The starting design is an 88-residue minibinder that meets its target, the FCP1 homology domain-containing protein from Lactovum miscens, mainly through helix 2, helix 3 and the loop that follows.

Target: MLYILLDIDGTILPTHISDKSHPSTKISLDISETNLPLSLYEDITNELVKISHSNHVKIIMCSSWGETSIQIAQYLGIKSDEYLVFFNDNPKQWYKWQSIVNFCETHPKDKIILCDDLASYEVTRHKPHNLIKIFQPNPQDGLTMKDLHKIWKFVNKQK

Starting binder: NIARSLFDKVRSKFPKLPENPEEMTKDQLGVQFKAMYHLFLHLAEEEGLDPGEDPELRSFYDKMERLRRNPPRSNEELVEALIELLAP

On helix 2, K34 and H38 engage target D9 and W65, while A35, L41 and H42 rest against target L36, T15 and P37. On helix 3, R68 forms a salt bridge with target D117 and R69 lies against target L118. The loop's P71 and R73 reach target Y95 and P91.

All structures and binding outcomes here are model predictions, not experimental findings. Each round changes the reference, the best design so far.

Round 1. With H38S and R68W in place, the binder is predicted to fall far short of the reference. No reliable pose emerges. Serine is probably too short to replace H38's hydrogen bond to target D9, and tryptophan cannot supply R68's salt bridge.

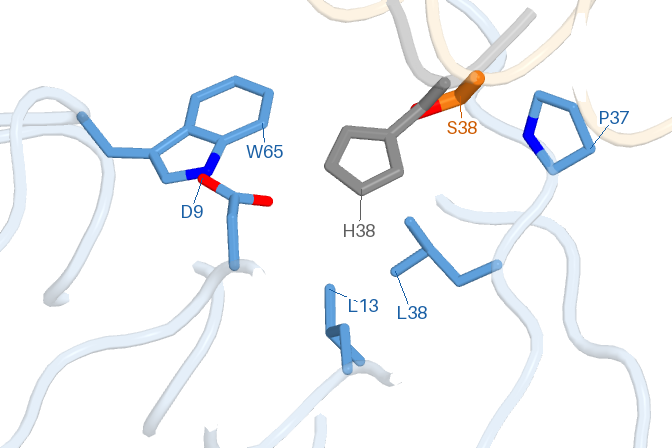
H38S near target D9, L13 and W65, with the old side chain gray, the new one orange and target residues blue. In every panel, a dashed line is a polar contact in that particular model; the description keeps to bonds found in a majority of the models.

Round 2. For the A35K and H38Q variant, predicted binding strengthens. Where alanine reached only target L36, K35 also lies along target I31, T34 and W65 and hydrogen-bonds to T34. Q38 touches less of the target than histidine did but keeps the hydrogen bond to target D9, which binder Y37 now contacts too. Lysine's reach plausibly helps, though neither change is tested alone. Both carry forward.

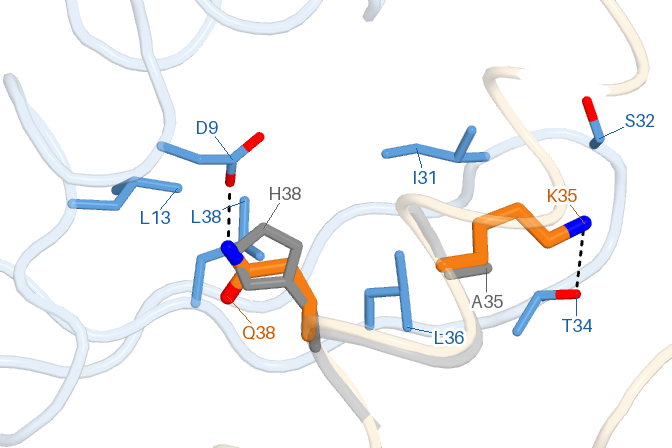
A35K and H38Q among target D9, I31, T34 and L36.

Round 3. Once E45D and R68D are made, the binder is expected to grip far more loosely. On helix 2, D45 trades contacts with target I17 and S39 for a salt bridge to target K26. D68 loses arginine's salt bridge to target D117 and hydrogen bond to the target D9 backbone. An acid likely suits those acidic neighbors poorly.

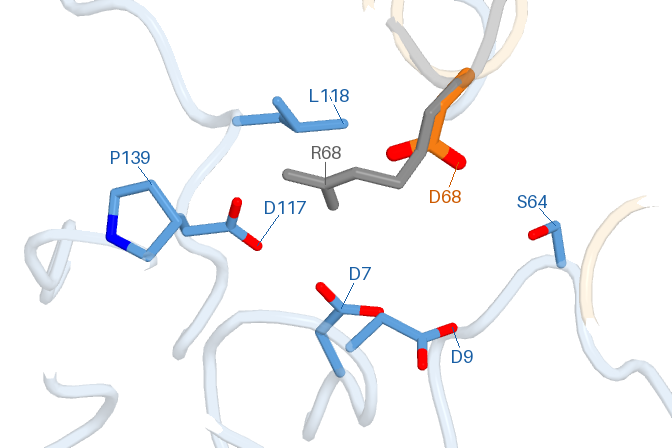
R68D beside target D9, D117 and L118.

Round 4. L41S with R73M, versus the reference: the variant binds far more weakly in the prediction. Its pose is uncertain. Serine offers little of leucine's surface to target T15, and methionine's side chain cannot copy R73's hydrogen bond to the target N88 backbone. Either loss could matter.

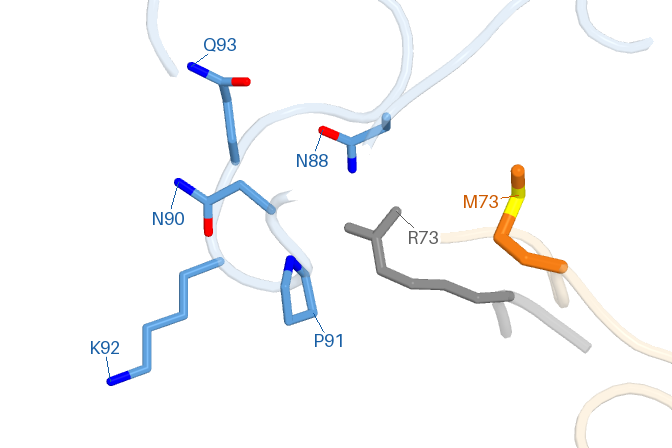
R73M near target N88 and P91.

Round 5. With G30Q and Q32E, the binder is predicted to outperform the reference. Both sit on helix 2. Q30 only grazes target S64, as glycine did, and E32 brushes target S32, where glutamine had no lasting contact. These contacts explain little, though replacing glycine may steady the helix. Both changes carry forward.

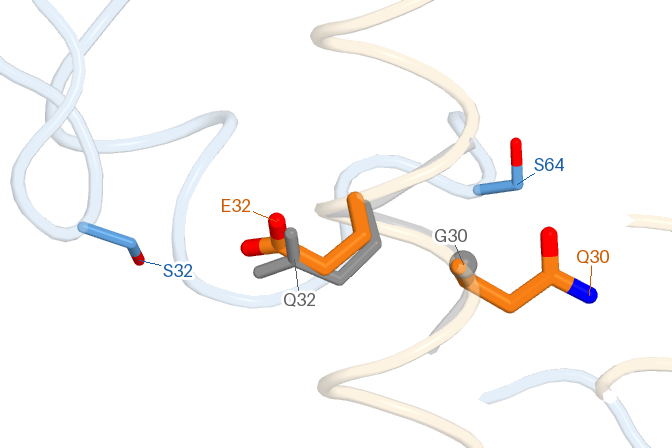
G30Q and Q32E near target S64 and S32.

Round 6. For K35I, Y37R and R73P together, computed binding holds about level. I35 keeps most of lysine's packing but loses its hydrogen bonds, and P73 leaves target P91. R37 turns tyrosine's contact with target D9 into a salt bridge, and binder E32 hydrogen-bonds to target S32. Gains may offset losses, and the reference stays.

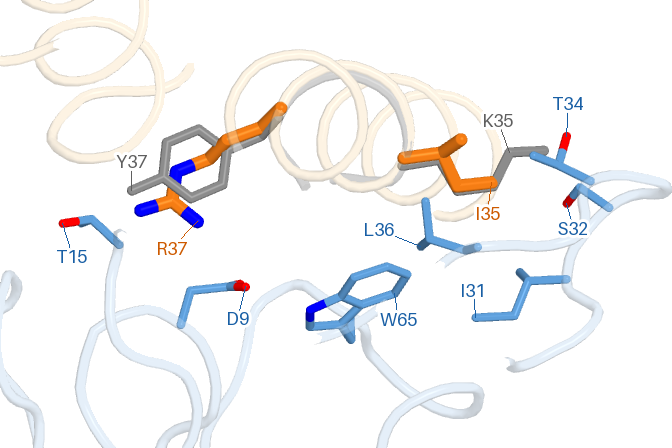
K35I and Y37R with target D9, I31, T34 and W65.

Round 7. Once E45Q, E46S and R68D are made, the modelled grip loosens. Q45 adds contact with target H16 and hydrogen-bonds to the target I17 backbone, but next door S46 drops the salt bridge to target K26. D68 sheds arginine's bonds and sits close to target D9, where like charges probably repel.

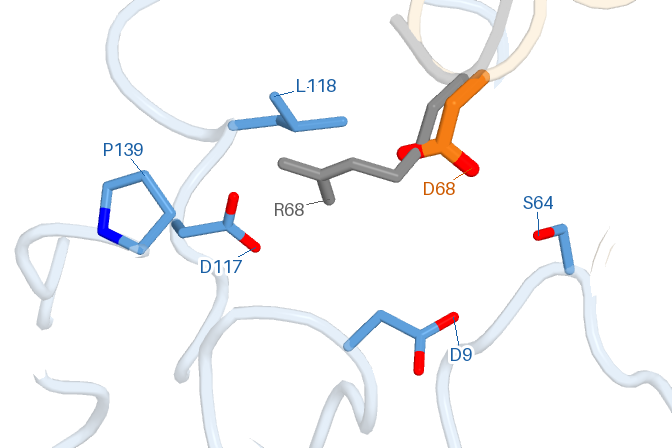
R68D near target D9, S64 and D117.

Round 8. K34H with F60Y, versus the reference: predicted binding is about the same. H34 exchanges lysine's salt bridge to target D9 for a hydrogen bond and still engages target S64 and W65, suggesting that hydrogen bonding can serve here. Position 60, on helix 3, has no lasting target contact either way. Neither change is kept.

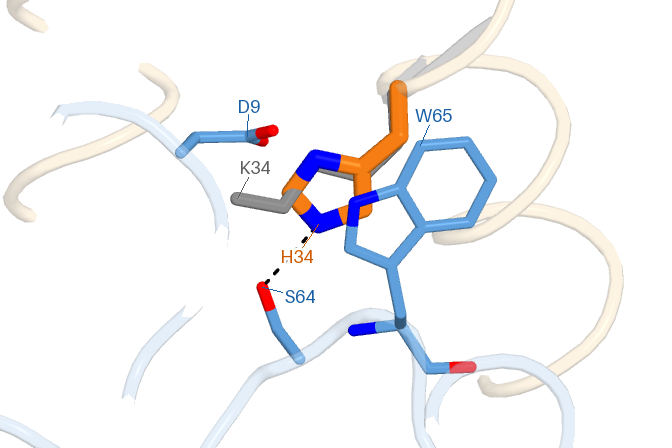
K34H against target D9, S64 and W65.

Round 9. With K16S and R68L, the binder is predicted to underperform the reference. The loop residue K16 gives up a salt bridge to target E33. L68 only skims target Y95 and L118, so a nonpolar side chain appears a poor substitute for arginine's bonds to target D9 and D117.

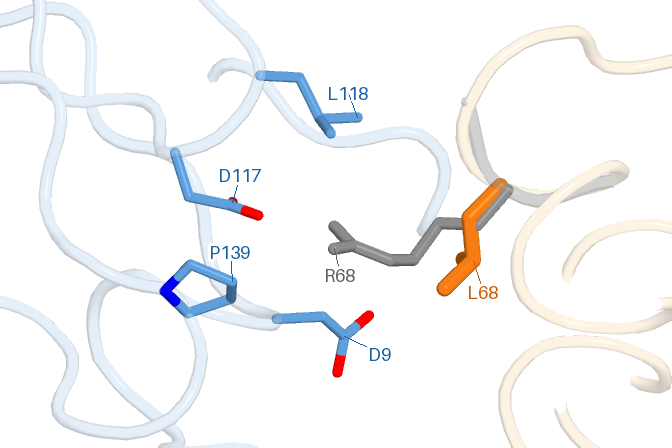
R68L beside target D9, D117 and L118.

Round 10. For the E45Q and D50S variant, binding is expected to stay roughly unchanged. Q45 lets go of target S39, and its amide hydrogen-bonds to target H16 and the I17 backbone. In the loop after helix 2, S50 retains little of aspartate's contact with target H16. The effects may cancel, and the reference stands.

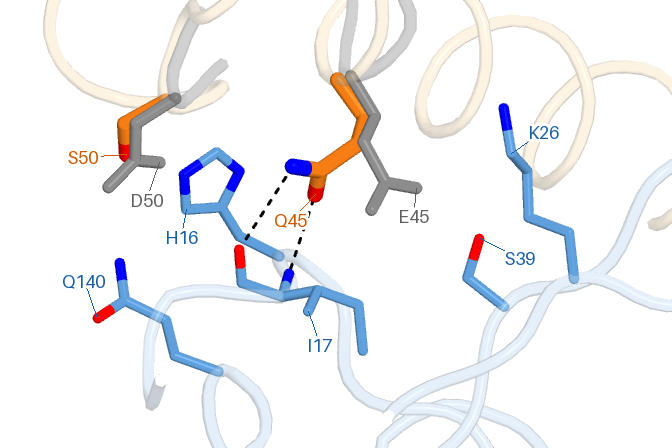
E45Q and D50S around target H16, I17 and S39.

Round 11. Once V31Y and R69F are made, the predicted grip is much looser. Y31, on helix 2, spreads from target W65 to I31, S32 and T68, while F69 adds target W94 to L118. Binder K35 loses a hydrogen bond to the target S32 backbone. The broader contacts do not explain the drop, although the bulky rings may strain the fit.

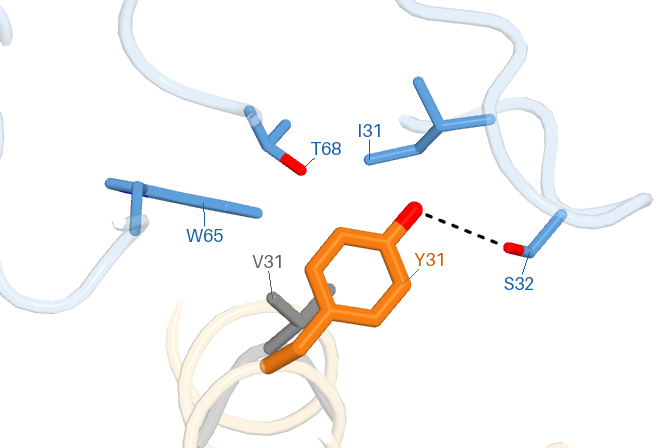
V31Y among target I31, S32, W65 and T68.

Round 12. K35P, D50R and R73A, versus the reference: computed binding is far weaker. The binder finds no dependable placement. Proline may distort helix 2 just where K35 met target I31, T34 and W65, though the loop changes near target H16 and P91 could contribute.

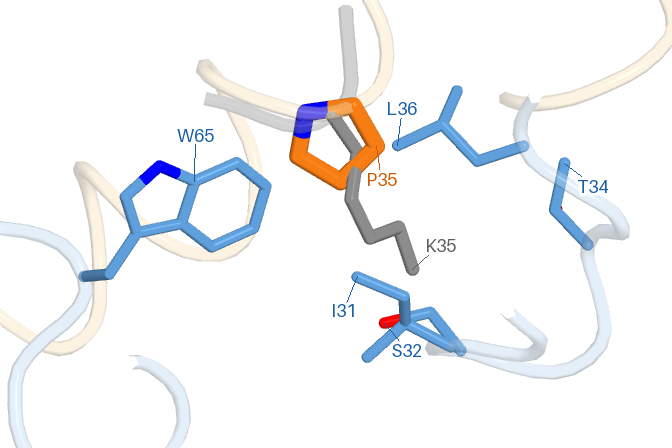
K35P near target I31, T34 and W65.

Round 13. With Y37H and L49S, the binder is predicted to trail the reference badly. The smaller H37 leaves target D9 and scarcely reaches target T15. In the loop, S49 loses leucine's faint touch on target H16. Binder E45, E46 and D50 also lose contacts, hinting that this end of helix 2 shifts.

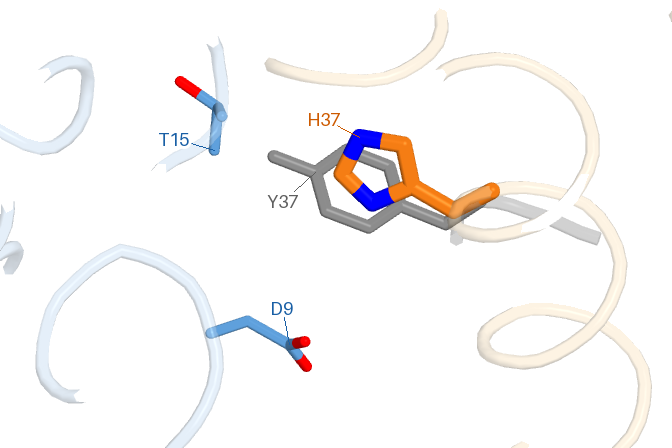
Y37H beside target D9 and T15.

Round 14. For E45Q, L67I and V79A together, modelled binding grows stronger. Q45 again hydrogen-bonds to target H16 and the I17 backbone, this time with binder E46 and D50 retained, which may matter. Positions 67 and 79, on helices 3 and 4, have no lasting target contact but could affect the fold, so credit is unresolved. All three carry forward.

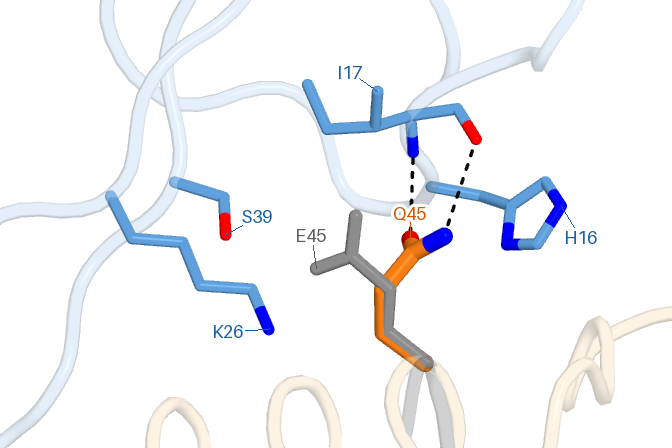
E45Q with target H16, I17 and S39.

Round 15. Once L41M and R68I are made, the binder is expected to hold on far more loosely. M41 keeps leucine's contact with target T15. I68 loses target D9, D117 and L118 and merely grazes target Y95, making the missing arginine the likelier cause.

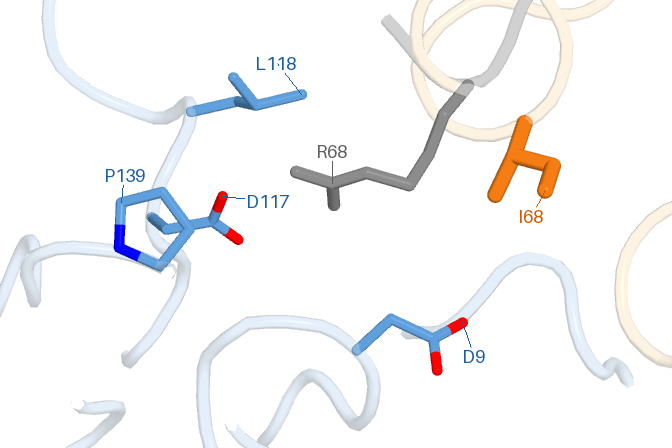
R68I near target D9, D117 and L118.

Round 16. K26L, K34H and D50R, versus the reference: the variant is predicted to bind more weakly. Binder position 26, on helix 2, stays clear of the target. H34 again swaps the target D9 salt bridge for a hydrogen bond. R50 keeps target H16 and hydrogen-bonds to target S18, while binder Q45 loses its hydrogen bond to H16. With K34H tolerated earlier, no single cause stands out.

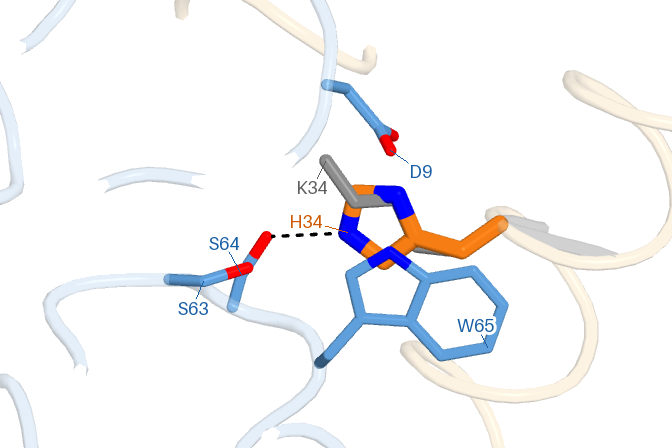
K34H beside target D9, S64 and W65.

Round 17. With Q38K, E46M and R68Q, the binder is predicted to do far worse than the reference. K38 gains a salt bridge to target D9, but M46 loses the one to target K26 and Q68 the one to target D117. Neutral glutamine makes only glancing contacts, and the new charge pair apparently cannot compensate.

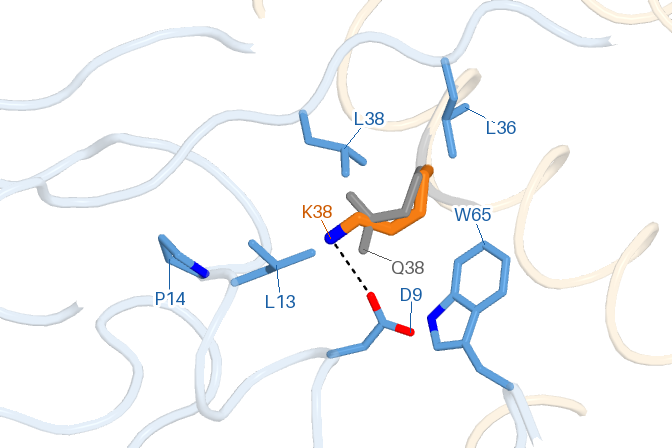
Q38K among target D9, L36 and L38.

Round 18. For K9A, Q30N and D50R together, computed binding persists at about the same strength. Binder position 9, on helix 1, stays off the interface. N30 settles closer to target S64, and R50 contacts target H16 as aspartate did, suggesting some tolerance at both sites. The reference is retained.

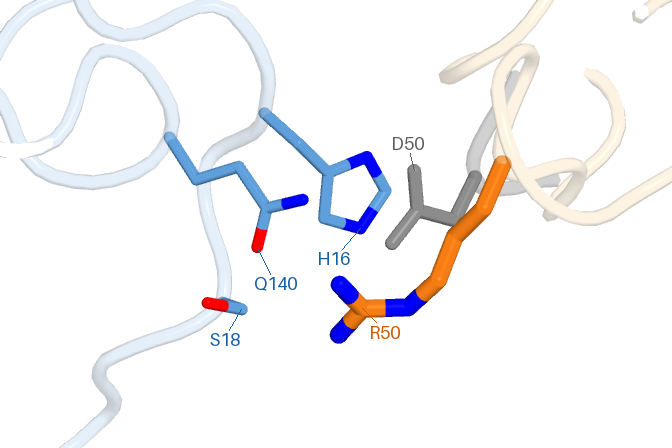
D50R near target H16 and S18.

The best design is that of round 14, carrying G30Q, Q32E, A35K, H38Q, E45Q, L67I and V79A. It has a confidently modelled interface and is predicted to bind far better than the start.

Final binder: NIARSLFDKVRSKFPKLPENPEEMTKDQLQVEFKKMYQLFLHLAQEEGLDPGEDPELRSFYDKMERIRRNPPRSNEELAEALIELLAP

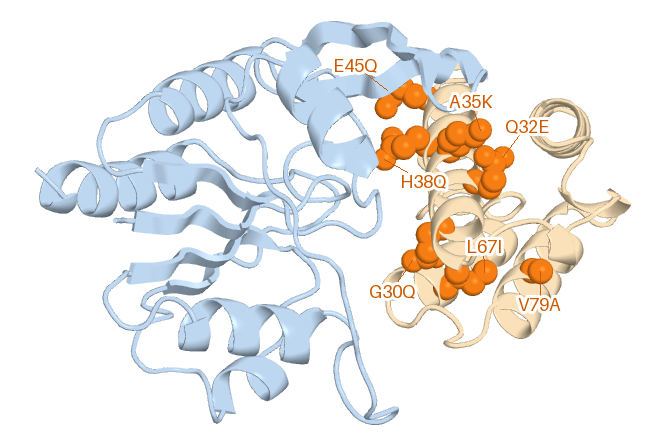
The final complex, with the target pale blue, the binder pale orange and side chains that differ from the start as orange spheres.

For this target, the predictions favor a helix 2 that surrounds target D9 with polar partners: lysine or possibly histidine at binder position 34, glutamine at 38, and a long side chain such as tyrosine or arginine at 37. Position 35 suits lysine, or perhaps isoleucine, against target I31, T34 and W65. The favored design also keeps compact V31 against target W65, L41 against target T15, Q45 bonding to target H16 and I17, and acidic E46 paired with target K26.

On helix 3, the most consistent preference is arginine at 68, bridging target D117 and the D9 backbone. Every variant replacing it has weaker predicted binding, although each carries other changes too. Acidic, nonpolar or neutral polar replacements there look worth avoiding. With less certainty, so do proline within helix 2, small side chains at 38 and 41, and aromatic rings at 31 and 69 together.